# Side-chain swaps in a minibinder against an AraC effector-binding domain

An arginine on one of the target's helices stood out at this site, met in the starting model by both acidic and hydrophobic binder side chains. The target was an AraC effector-binding domain-containing protein from Paracoccaceae, and the binder a 77-residue minibinder with four helices.

Target sequence: MAFEIELKHIPSVRLAGLAHRGPYPTIGPIFRELAALIPEPSWVEVEGGAMIGHDDPREVAPENLRSHACFVVSEGFAMVPPLEEIRYPSGRNAVLRVKGPYTLLPDAYRWLIDEWYPNSSERHRDLAMYEVYLNDPSNTAPEDLVTEIRFPLKG

Starting binder: SSEERKKYVESIIDALEKEVEDILEENPNLSEEKREKLESIFEEKKEFLEENVDNVLKISYPGAFAKLGLFGVFLKR

Here is the predicted structure of the unmutated complex.
């Protein structure tokens, strides 16, 4: 599997999120809790799932890992507690589009962090990298899943 | 350690199994096709964890494990 970075201008992103503390693999229930907090009329404003992993699992013990389970939402979405609004300003990103099963994602992250970034001329912006799920796993074959890893850049 | 990683993997598999049970309870009329897909997602994750117990990144990175939660979310949408 060969990974490829595309340097892209990404429009601003608005997220509705719920914080998770603990092993990243246990985030699934947090997505379901997040969904339960969204009133039916607001679902037209939900564009897809996203996740922010704030800590490197090689450096932080599993019980201390911090993440957010998120939905990408339009500007019309009513942000009510306990939902947390997280905004990424528009800007340049290194974008790694991964087509295939989510089990490919650890290799994609490792390659981006350990191989691509150190050999690039780019600088990471002070905004956490995040991933966006571009299609629905409930009706998409594993080989057709598309995930976009976004790494915000300075400049 | 190797033993710590094995215990961790076992605990994660248990958590994923519980998540599958919860999704099934929340969706008692789930089609056989969707049920089989949910179960195959779980088995895929279980096998991945068991095969990679010594690879910290593979057993820990966030995107590998969001799938069950998102599956459950989008079944109703």
């Amino acid at each position: 599997m060969a990974f490829e970075i595309e340097l892209k201008h990404i429009p601003s992103v608005r997220l509705a999120g719920l914080a998770h503390r603990g092993p990243y693999p246990t985030i699934g229930p947090i997505f379901r809790e997040l969904a339960a907090l969204i009133p039916e009329p607001s679902w037209v404003e939900v564009e897809g799932g996203a996740m922010i992993g704030h800590d490197d699992p090689r450096e932080v013990a599993p019980e201390n890992l911090r993440s957010h389970a998120c939905f990408v939402v339009s500007e019309g979405f009513a942000m009510v507690p306990p939902l947390e609004e997280i905004r990424y300003p528009s800007g340049r990103n290194a974008v790694l589009r991964v087509k295939g099963p989510y089990t490919l994602l650890p290799d994609a992250y490792r390659w981006l962090i350990d191989e691509w970034y150190p050999n690039s001329s780019e600088r990471h912006r002070d905004l956490a990298m995040y991933e966006v799920y571009l299609n629905d796993p409930s009706n998409t074959a594993p080989e057709d899943l598309v995930t976009e890893i976004r790494f915000p850049l300075k400049g | 350690s190797s033993e710590e990683r094995k215990k961790y993997v076992e605990s994660i598999i248990d958590a994923l199994e519980k998540e599958v049970e919860d999704i099934l309870e929340e969706n008692p009329n789930l089609s056989e096709e969707k049920r089989e897909k949910l179960e195959s997602i779980f088995e895929e994750k279980k096998e991945f964890l068991e095969e990679n117990v010594d690879n910290v990144l593979k057993i820990s990175y966030p995107g590998a494990f969001a799938k069950l939660g998102l599956f459950g979310v989008f079944l109703k949408r």

Every structure and outcome here was computed, and none was confirmed by experiment. Swaps were always in the binder, and each mutant was compared with the parent, the best design up to that point.

## Helix 3 near target Pro106

The first mutant had aspartate in place of Lys58, which lay against target Pro106, and valine in place of Ile59, which grazed target Pro25. Predicted binding was essentially unchanged, and the parent stayed. Asp58 met target Arg58 and made a backbone hydrogen bond to target Arg110, while Val59 took over the Pro106 contact. These gains may have offset the contacts lost by binder Val56 and Leu57.

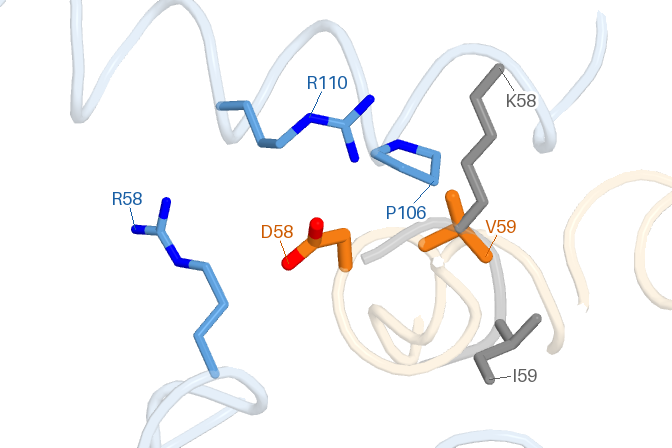
Aspartate in place of Lys58 and valine in place of Ile59, with the old binder laid onto the new pose, old side chains gray, new ones orange and target Arg58, Pro106 and Arg110 blue. These views use one predicted model apiece and draw its polar contacts as dashes; a bond that most other predictions lack is treated as absent in the text.

Phenylalanine in place of Lys58 changed that same neighbor of target Pro106 on its own. Computed binding went down sharply. The ring settled against target Arg58, and binder Tyr61 also left Pro106 for other partners. Leaving the proline less covered may have been the cost.

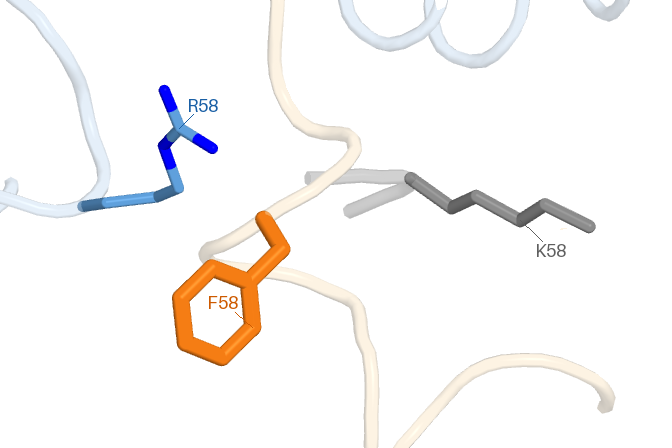
Phenylalanine in place of Lys58 beside target Arg58, with the old binder laid onto the new pose.

## The edges at target Arg32 and Ser138

Next came phenylalanine in place of Asp22, a helix 1 residue that only brushed target Arg32. The calculation disfavored it. The ring lay against the arginine, but binder Glu26 lost its salt bridge there and binder Ile23 its packing, suggesting that the ring displaced more useful partners.

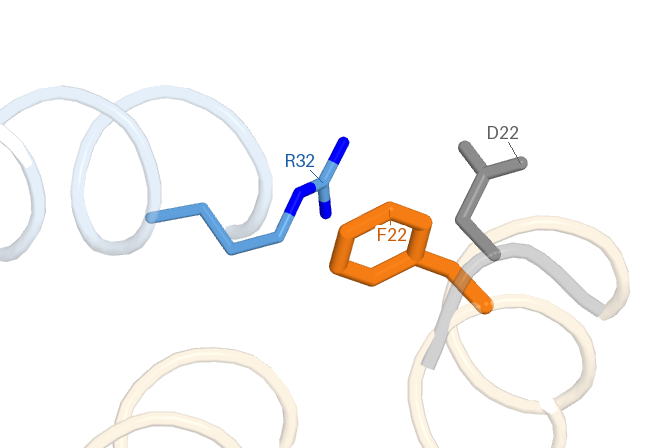
Phenylalanine in place of Asp22, with target Arg32.

In helix 2, leucine was put in place of Lys34, which donated a hydrogen bond to the backbone of target Ser138. Predicted binding was weaker. Leucine found no lasting contact, probably because its side chain had no donor to offer this loop, and some helix 3 contacts also disappeared.

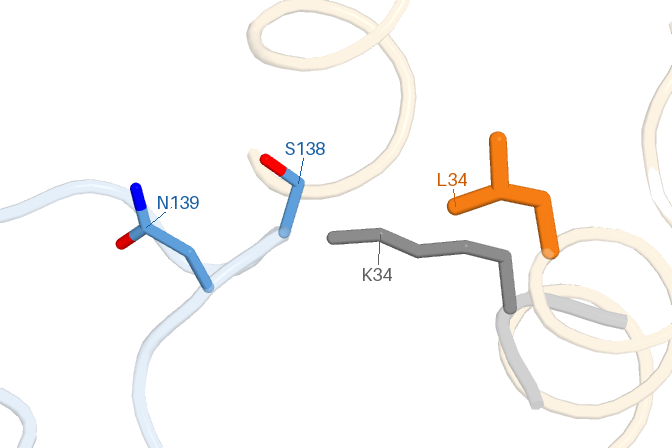
Leucine in place of Lys34, near target Ser138 and Asn139.

## The turn into helix 4

Alanine in place of Tyr61 removed a ring that rested on target Pro57, Pro106 and Tyr109. This swap was expected to reduce affinity. Alanine touched target Leu105, Pro106 and Tyr109, and helix 3 rearranged its contacts. A methyl group, with no polar tip, apparently could not make up for the ring.

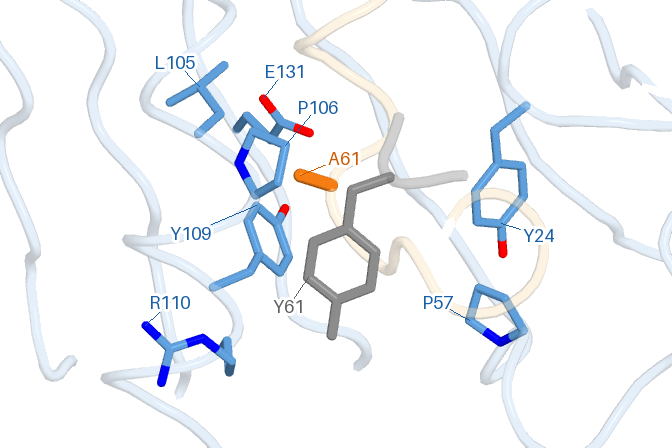
Alanine in place of Tyr61, among target Pro57, Leu105, Pro106 and Tyr109.

Another mutant combined phenylalanine in place of Ile59, arginine in place of Tyr61 and alanine in place of Gly63. Ile59 had skimmed target Pro25, Tyr61 had occupied the patch just described, and the Gly63 backbone had hydrogen-bonded to target Glu131. Predicted binding was much weaker, and the binder could not be placed reliably. Crowding at the turn was plausible, but no single swap could be blamed.

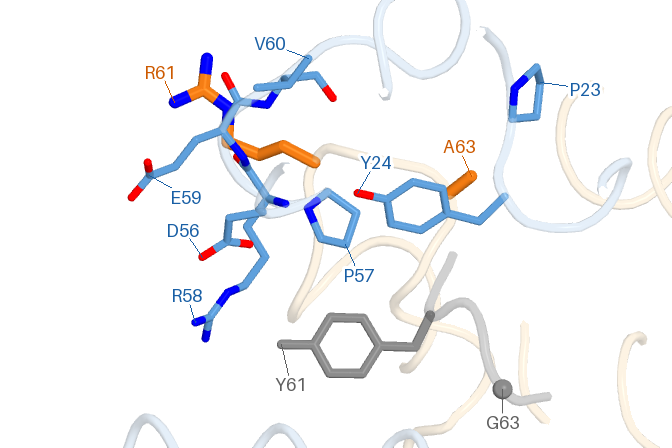
Arginine in place of Tyr61 and alanine in place of Gly63, laid onto the parent's pose near target Tyr24, Asp56, Pro57 and Arg58.

## Helix 1 near target Thr26

Phenylalanine in place of Ala15 enlarged a side chain that scarcely reached target Thr26. Computed binding went up, and this mutant became the parent. The ring covered target Thr26 and Pro29, and binder Phe74 gained contact with target Pro137. Aromatic rings often sit well against proline, and this one seemed to fill free space without evicting a neighbor.

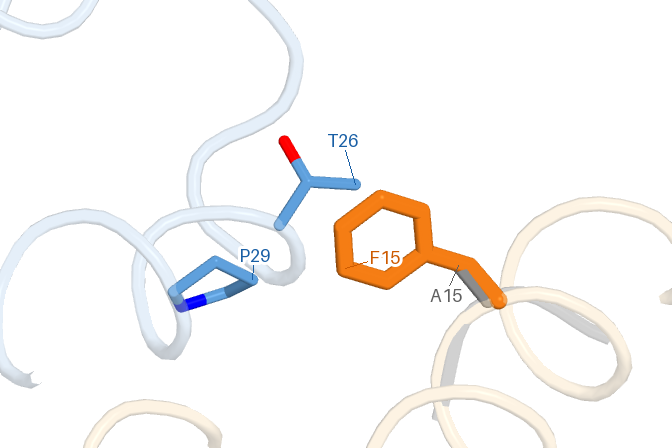
Phenylalanine in place of Ala15, with target Thr26 and Pro29.

## Helix 4 and its flanks

Leucine in place of Pro62, phenylalanine in place of Ala64 and lysine in place of Leu70 came together. On the target, the proline had touched Tyr24 and Met51, the alanine Pro106, and the leucine Phe31, Tyr133 and Pro137. The calculation strongly disfavored this mutant and gave no dependable complex. Added bulk, or a charge in a hydrophobic patch, could have been responsible.

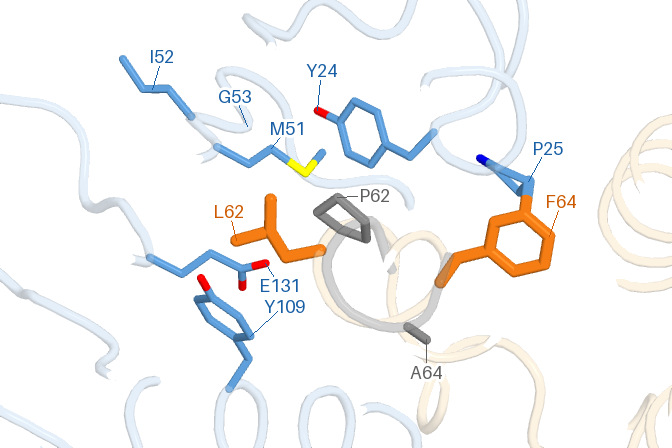
Leucine in place of Pro62 and phenylalanine in place of Ala64, near target Tyr24, Met51, Tyr109 and Glu131.

The next mutant carried threonine in place of Ile23, alanine in place of Ser60 and phenylalanine in place of Tyr61. Ile23 had leaned on target Arg32, and the other two shared target Pro57. It was expected to be a far weaker binder. Its position on the target was uncertain, so contacts could not explain the effect of such modest changes.

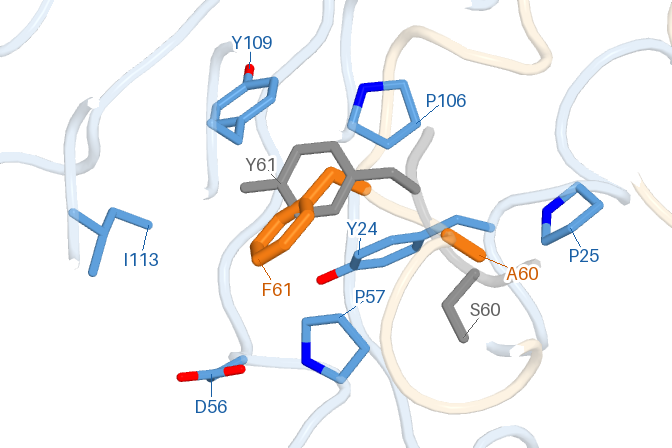
Phenylalanine in place of Tyr61 and alanine in place of Ser60, near target Pro57, Pro106 and Tyr109.

Valine in place of Ile23, again at target Arg32, was paired with glutamate in place of Arg77, which formed a salt bridge with target Glu40 and lay on target Trp43. Computed binding fell steeply, leaving no trustworthy pose. Repulsion between the glutamates was a likely contributor, though it was not tested alone.

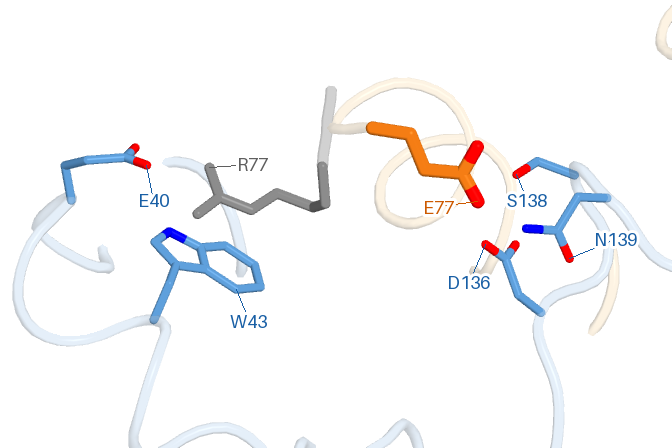
Glutamate in place of Arg77, laid onto the parent's pose near target Glu40 and Trp43.

Glutamate in place of Phe15, phenylalanine in place of Ile23 and aspartate in place of Lys58 followed. Their target partners had been, respectively, Thr26 and Pro29, Arg32, and Pro106 plus a salt bridge to Asp107. Predicted binding was far weaker, with no reliable placement. Losing the ring at position 15 and facing target Asp107 with an acid may both have mattered.

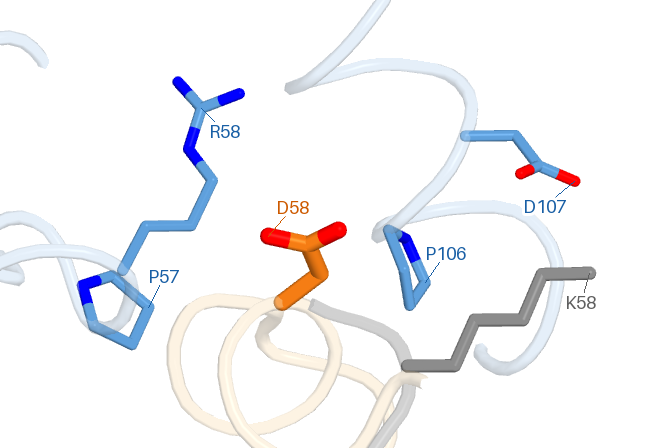
Aspartate in place of Lys58, laid onto the parent's pose near target Pro106 and Asp107.

## The target surface from Tyr102 to Arg110

Serine in place of Tyr61 was combined with glutamine in place of Lys67. The tyrosine had contacted target Pro57, Pro106 and Tyr109, and the lysine target Tyr102 and Pro137. The calculation favored the pair, and both were carried forward. Ser61 sat against target Leu105, Pro106 and Tyr109 and hydrogen-bonded to target Glu131. Gln67 stayed on target Tyr102, and binder Glu44 and Lys45 reached target Thr103. The hydroxyl might explain why serine fared differently from alanine, but the glutamine's share could not be separated.

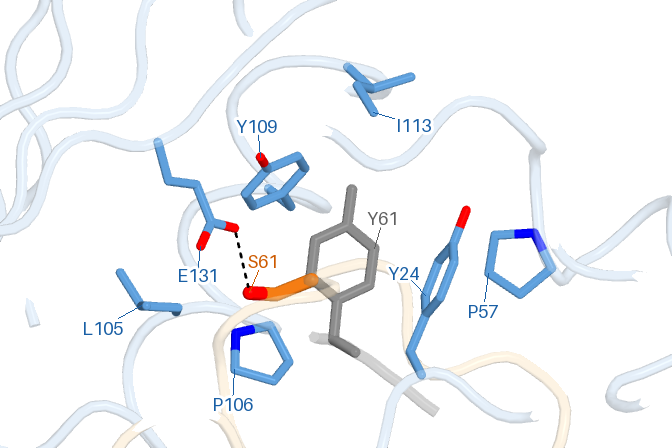
Serine in place of Tyr61, with target Leu105, Pro106, Tyr109 and Glu131.

Then came arginine in place of Ser2, aspartate in place of Asn55 and alanine in place of Leu57. Only the leucine had had a steady partner, target Pro62. Predicted binding was stronger, making this the new parent. Asp55 formed a salt bridge with target Arg110, Ala57 touched target Arg58, and Arg2 made no stable contact. Binder Lys58 also regained target Pro106 and Asp107. Better charge pairing was a reasonable explanation, although no swap was isolated.

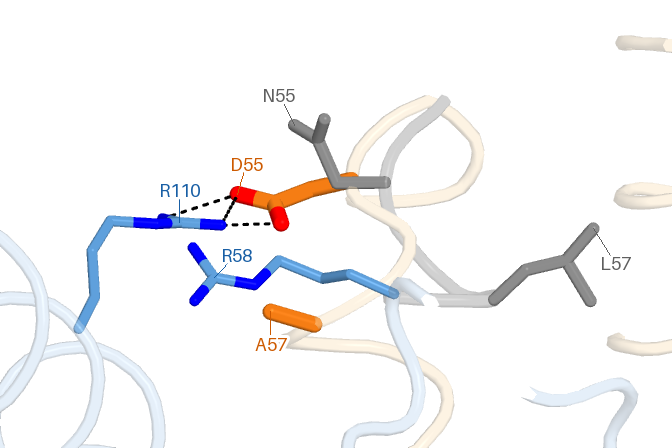
Alanine in place of Leu57 and aspartate in place of Asn55 near target Arg58 and Arg110, with the old binder laid onto the new pose.

## Helix 4 near target Tyr133

One mutant joined proline in place of Ala57, leucine in place of Ala66 and tyrosine in place of Phe74. The old residues had touched target Arg58, Phe31 and Asp136, respectively. Together the swaps were expected to reduce affinity greatly. Leu66 added target Met51 and Tyr133, and Tyr74 added target Pro137, but the new proline hardly reached the target and helices 1 and 2 lost contacts. Strain from the proline or bulk from the leucine may have shifted the binder.

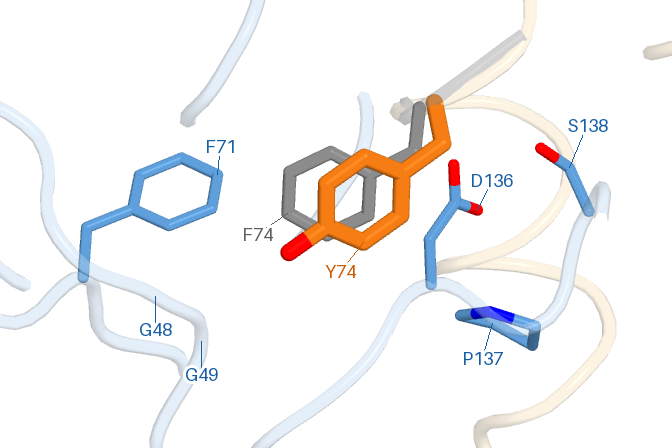
Tyrosine in place of Phe74, near target Phe71, Asp136 and Pro137.

Arginine in place of Lys34, valine in place of Phe48 and leucine in place of Gly63 were tried together. Lys34 had hydrogen-bonded to target Ser138, Phe48 had covered target Thr103 and Pro106, and Gly63 had bonded to target Glu131. Computed binding dropped by a wide margin. Leu63 lodged among target residues including Leu105, Tyr109 and Tyr133, but those hydrogen bonds were gone and Val48 kept only Thr103. The extra packing apparently did not repay the losses.

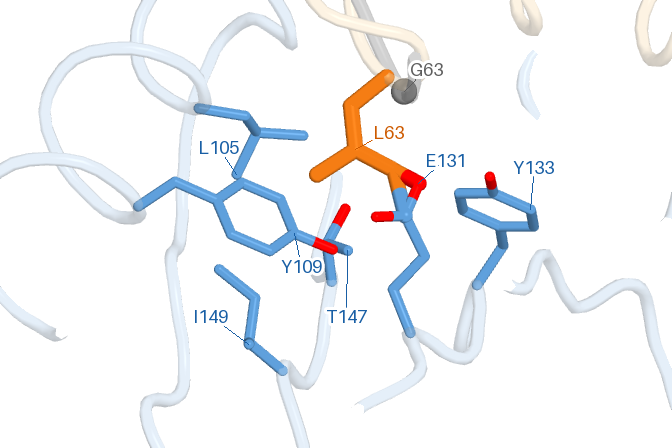
Leucine in place of Gly63, among target Leu105, Tyr109, Glu131, Tyr133 and Thr147.

## Helix 1 along target Pro29 and Arg32

Valine in place of Phe15 came with methionine in place of Asp22 and histidine in place of Phe71. Phe15 had covered target Thr26 and Pro29, Asp22 had grazed target Arg32, and binder Phe71 had touched target Ser138. The mutant was expected to be a weaker binder. Val15 lost Pro29, His71 kept Ser138, and Met22 lay on Arg32, which lost its salt bridge to binder Glu19. The earlier single swaps suggested that both the smaller residue at 15 and the larger one at 22 contributed.

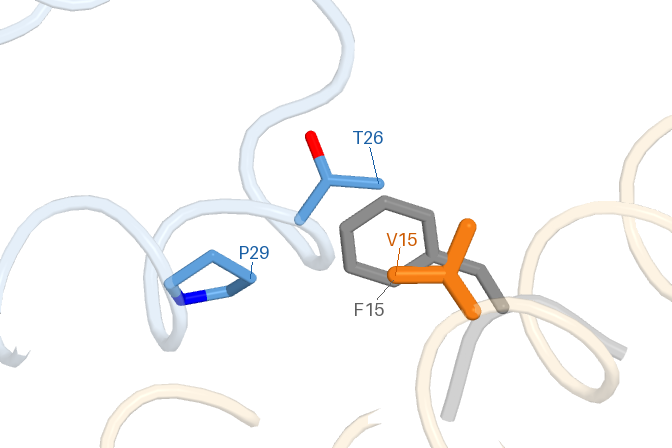
Valine in place of Phe15, with target Thr26 and Pro29.

Phenylalanine in place of Glu19 changed a residue that lay along target Gly28 and Pro29 and paired with target Arg32. Computed binding went down. The ring touched the same residues but could not form the salt bridge, and binder Ile23 and Val73 lost hold of the arginine. Charge seemed to matter more here than surface area.

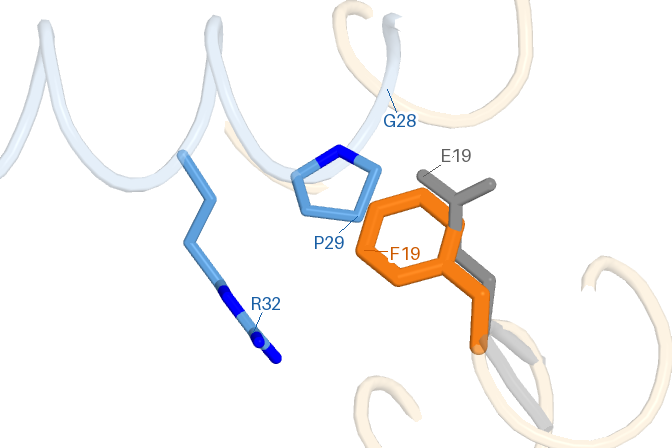
Phenylalanine in place of Glu19, with target Gly28, Pro29 and Arg32.

## Helix 3 and the C-terminus

Glycine in place of Ala57, which touched target Arg58, accompanied asparagine in place of Arg77, the partner of target Glu40 and Trp43. Predicted binding was weaker. Gly57 only skimmed target Pro106 and Arg110, Asn77 had no steady partner, and binder Gly63 lost its hydrogen bond. The missing salt bridge or a more flexible helix 3 could have accounted for this.

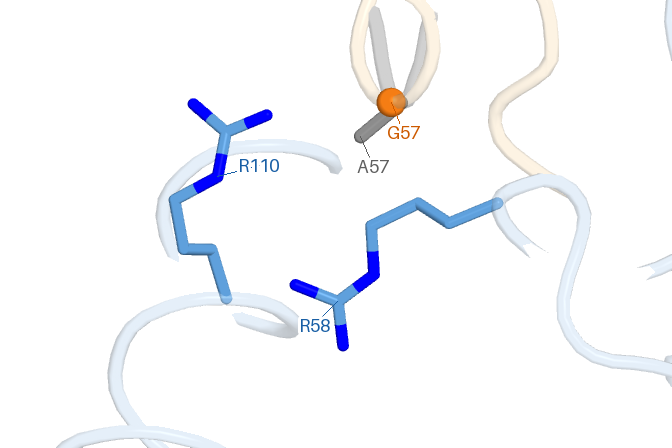
Glycine in place of Ala57, near target Arg58 and Arg110.

## The whole interface

The best design was the thirteenth mutant, which differed from the start by Arg2, Phe15, Asp55, Ala57, Ser61 and Gln67. Its predicted binding was much stronger than the starting binder's, and its interface was modelled with confidence.

Final binder: SREERKKYVESIIDFLEKEVEDILEENPNLSEEKREKLESIFEEKKEFLEENVDDVAKISSPGAFAQLGLFGVFLKR

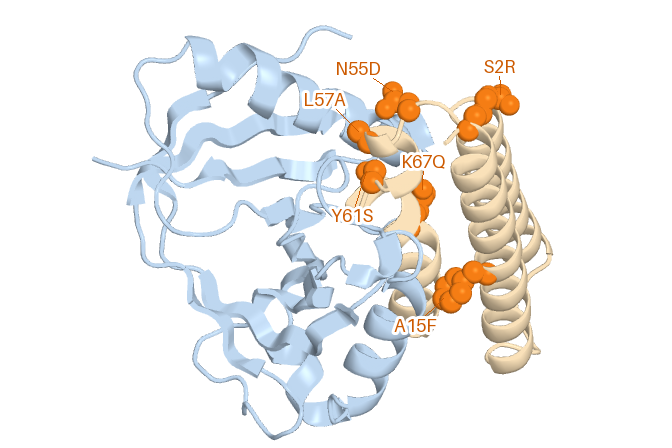
The final complex, with the target pale blue, the binder pale orange and side chains that differ from the start as orange spheres.

On helix 1, the predictions favored an aromatic ring at position 15 over target Thr26 and Pro29, the only gain traced to a single swap. Around target Arg32 they favored keeping binder Glu19, Ile23 and Glu26. Elsewhere they preferred matched polar groups: Lys34 at the backbone of target Ser138, Asp55 at target Arg110, Lys58 at target Asp107 and Arg77 at target Glu40. Serine at binder position 61 was favored alongside Gln67, although its hydrogen bond to target Glu131 was absent from the final model.

On helix 4, the favored designs kept compact residues at positions 62, 63, 64 and 66, with hydrophobic Leu70 and Val73 against target Phe31, though this evidence came from combined swaps and modelled contacts. The predictions argued against bulk at the start of that helix, large hydrophobic side chains at 19, 22 or 58, alanine at 61, and giving up the lysine at 34 or, less certainly, the arginine at 77.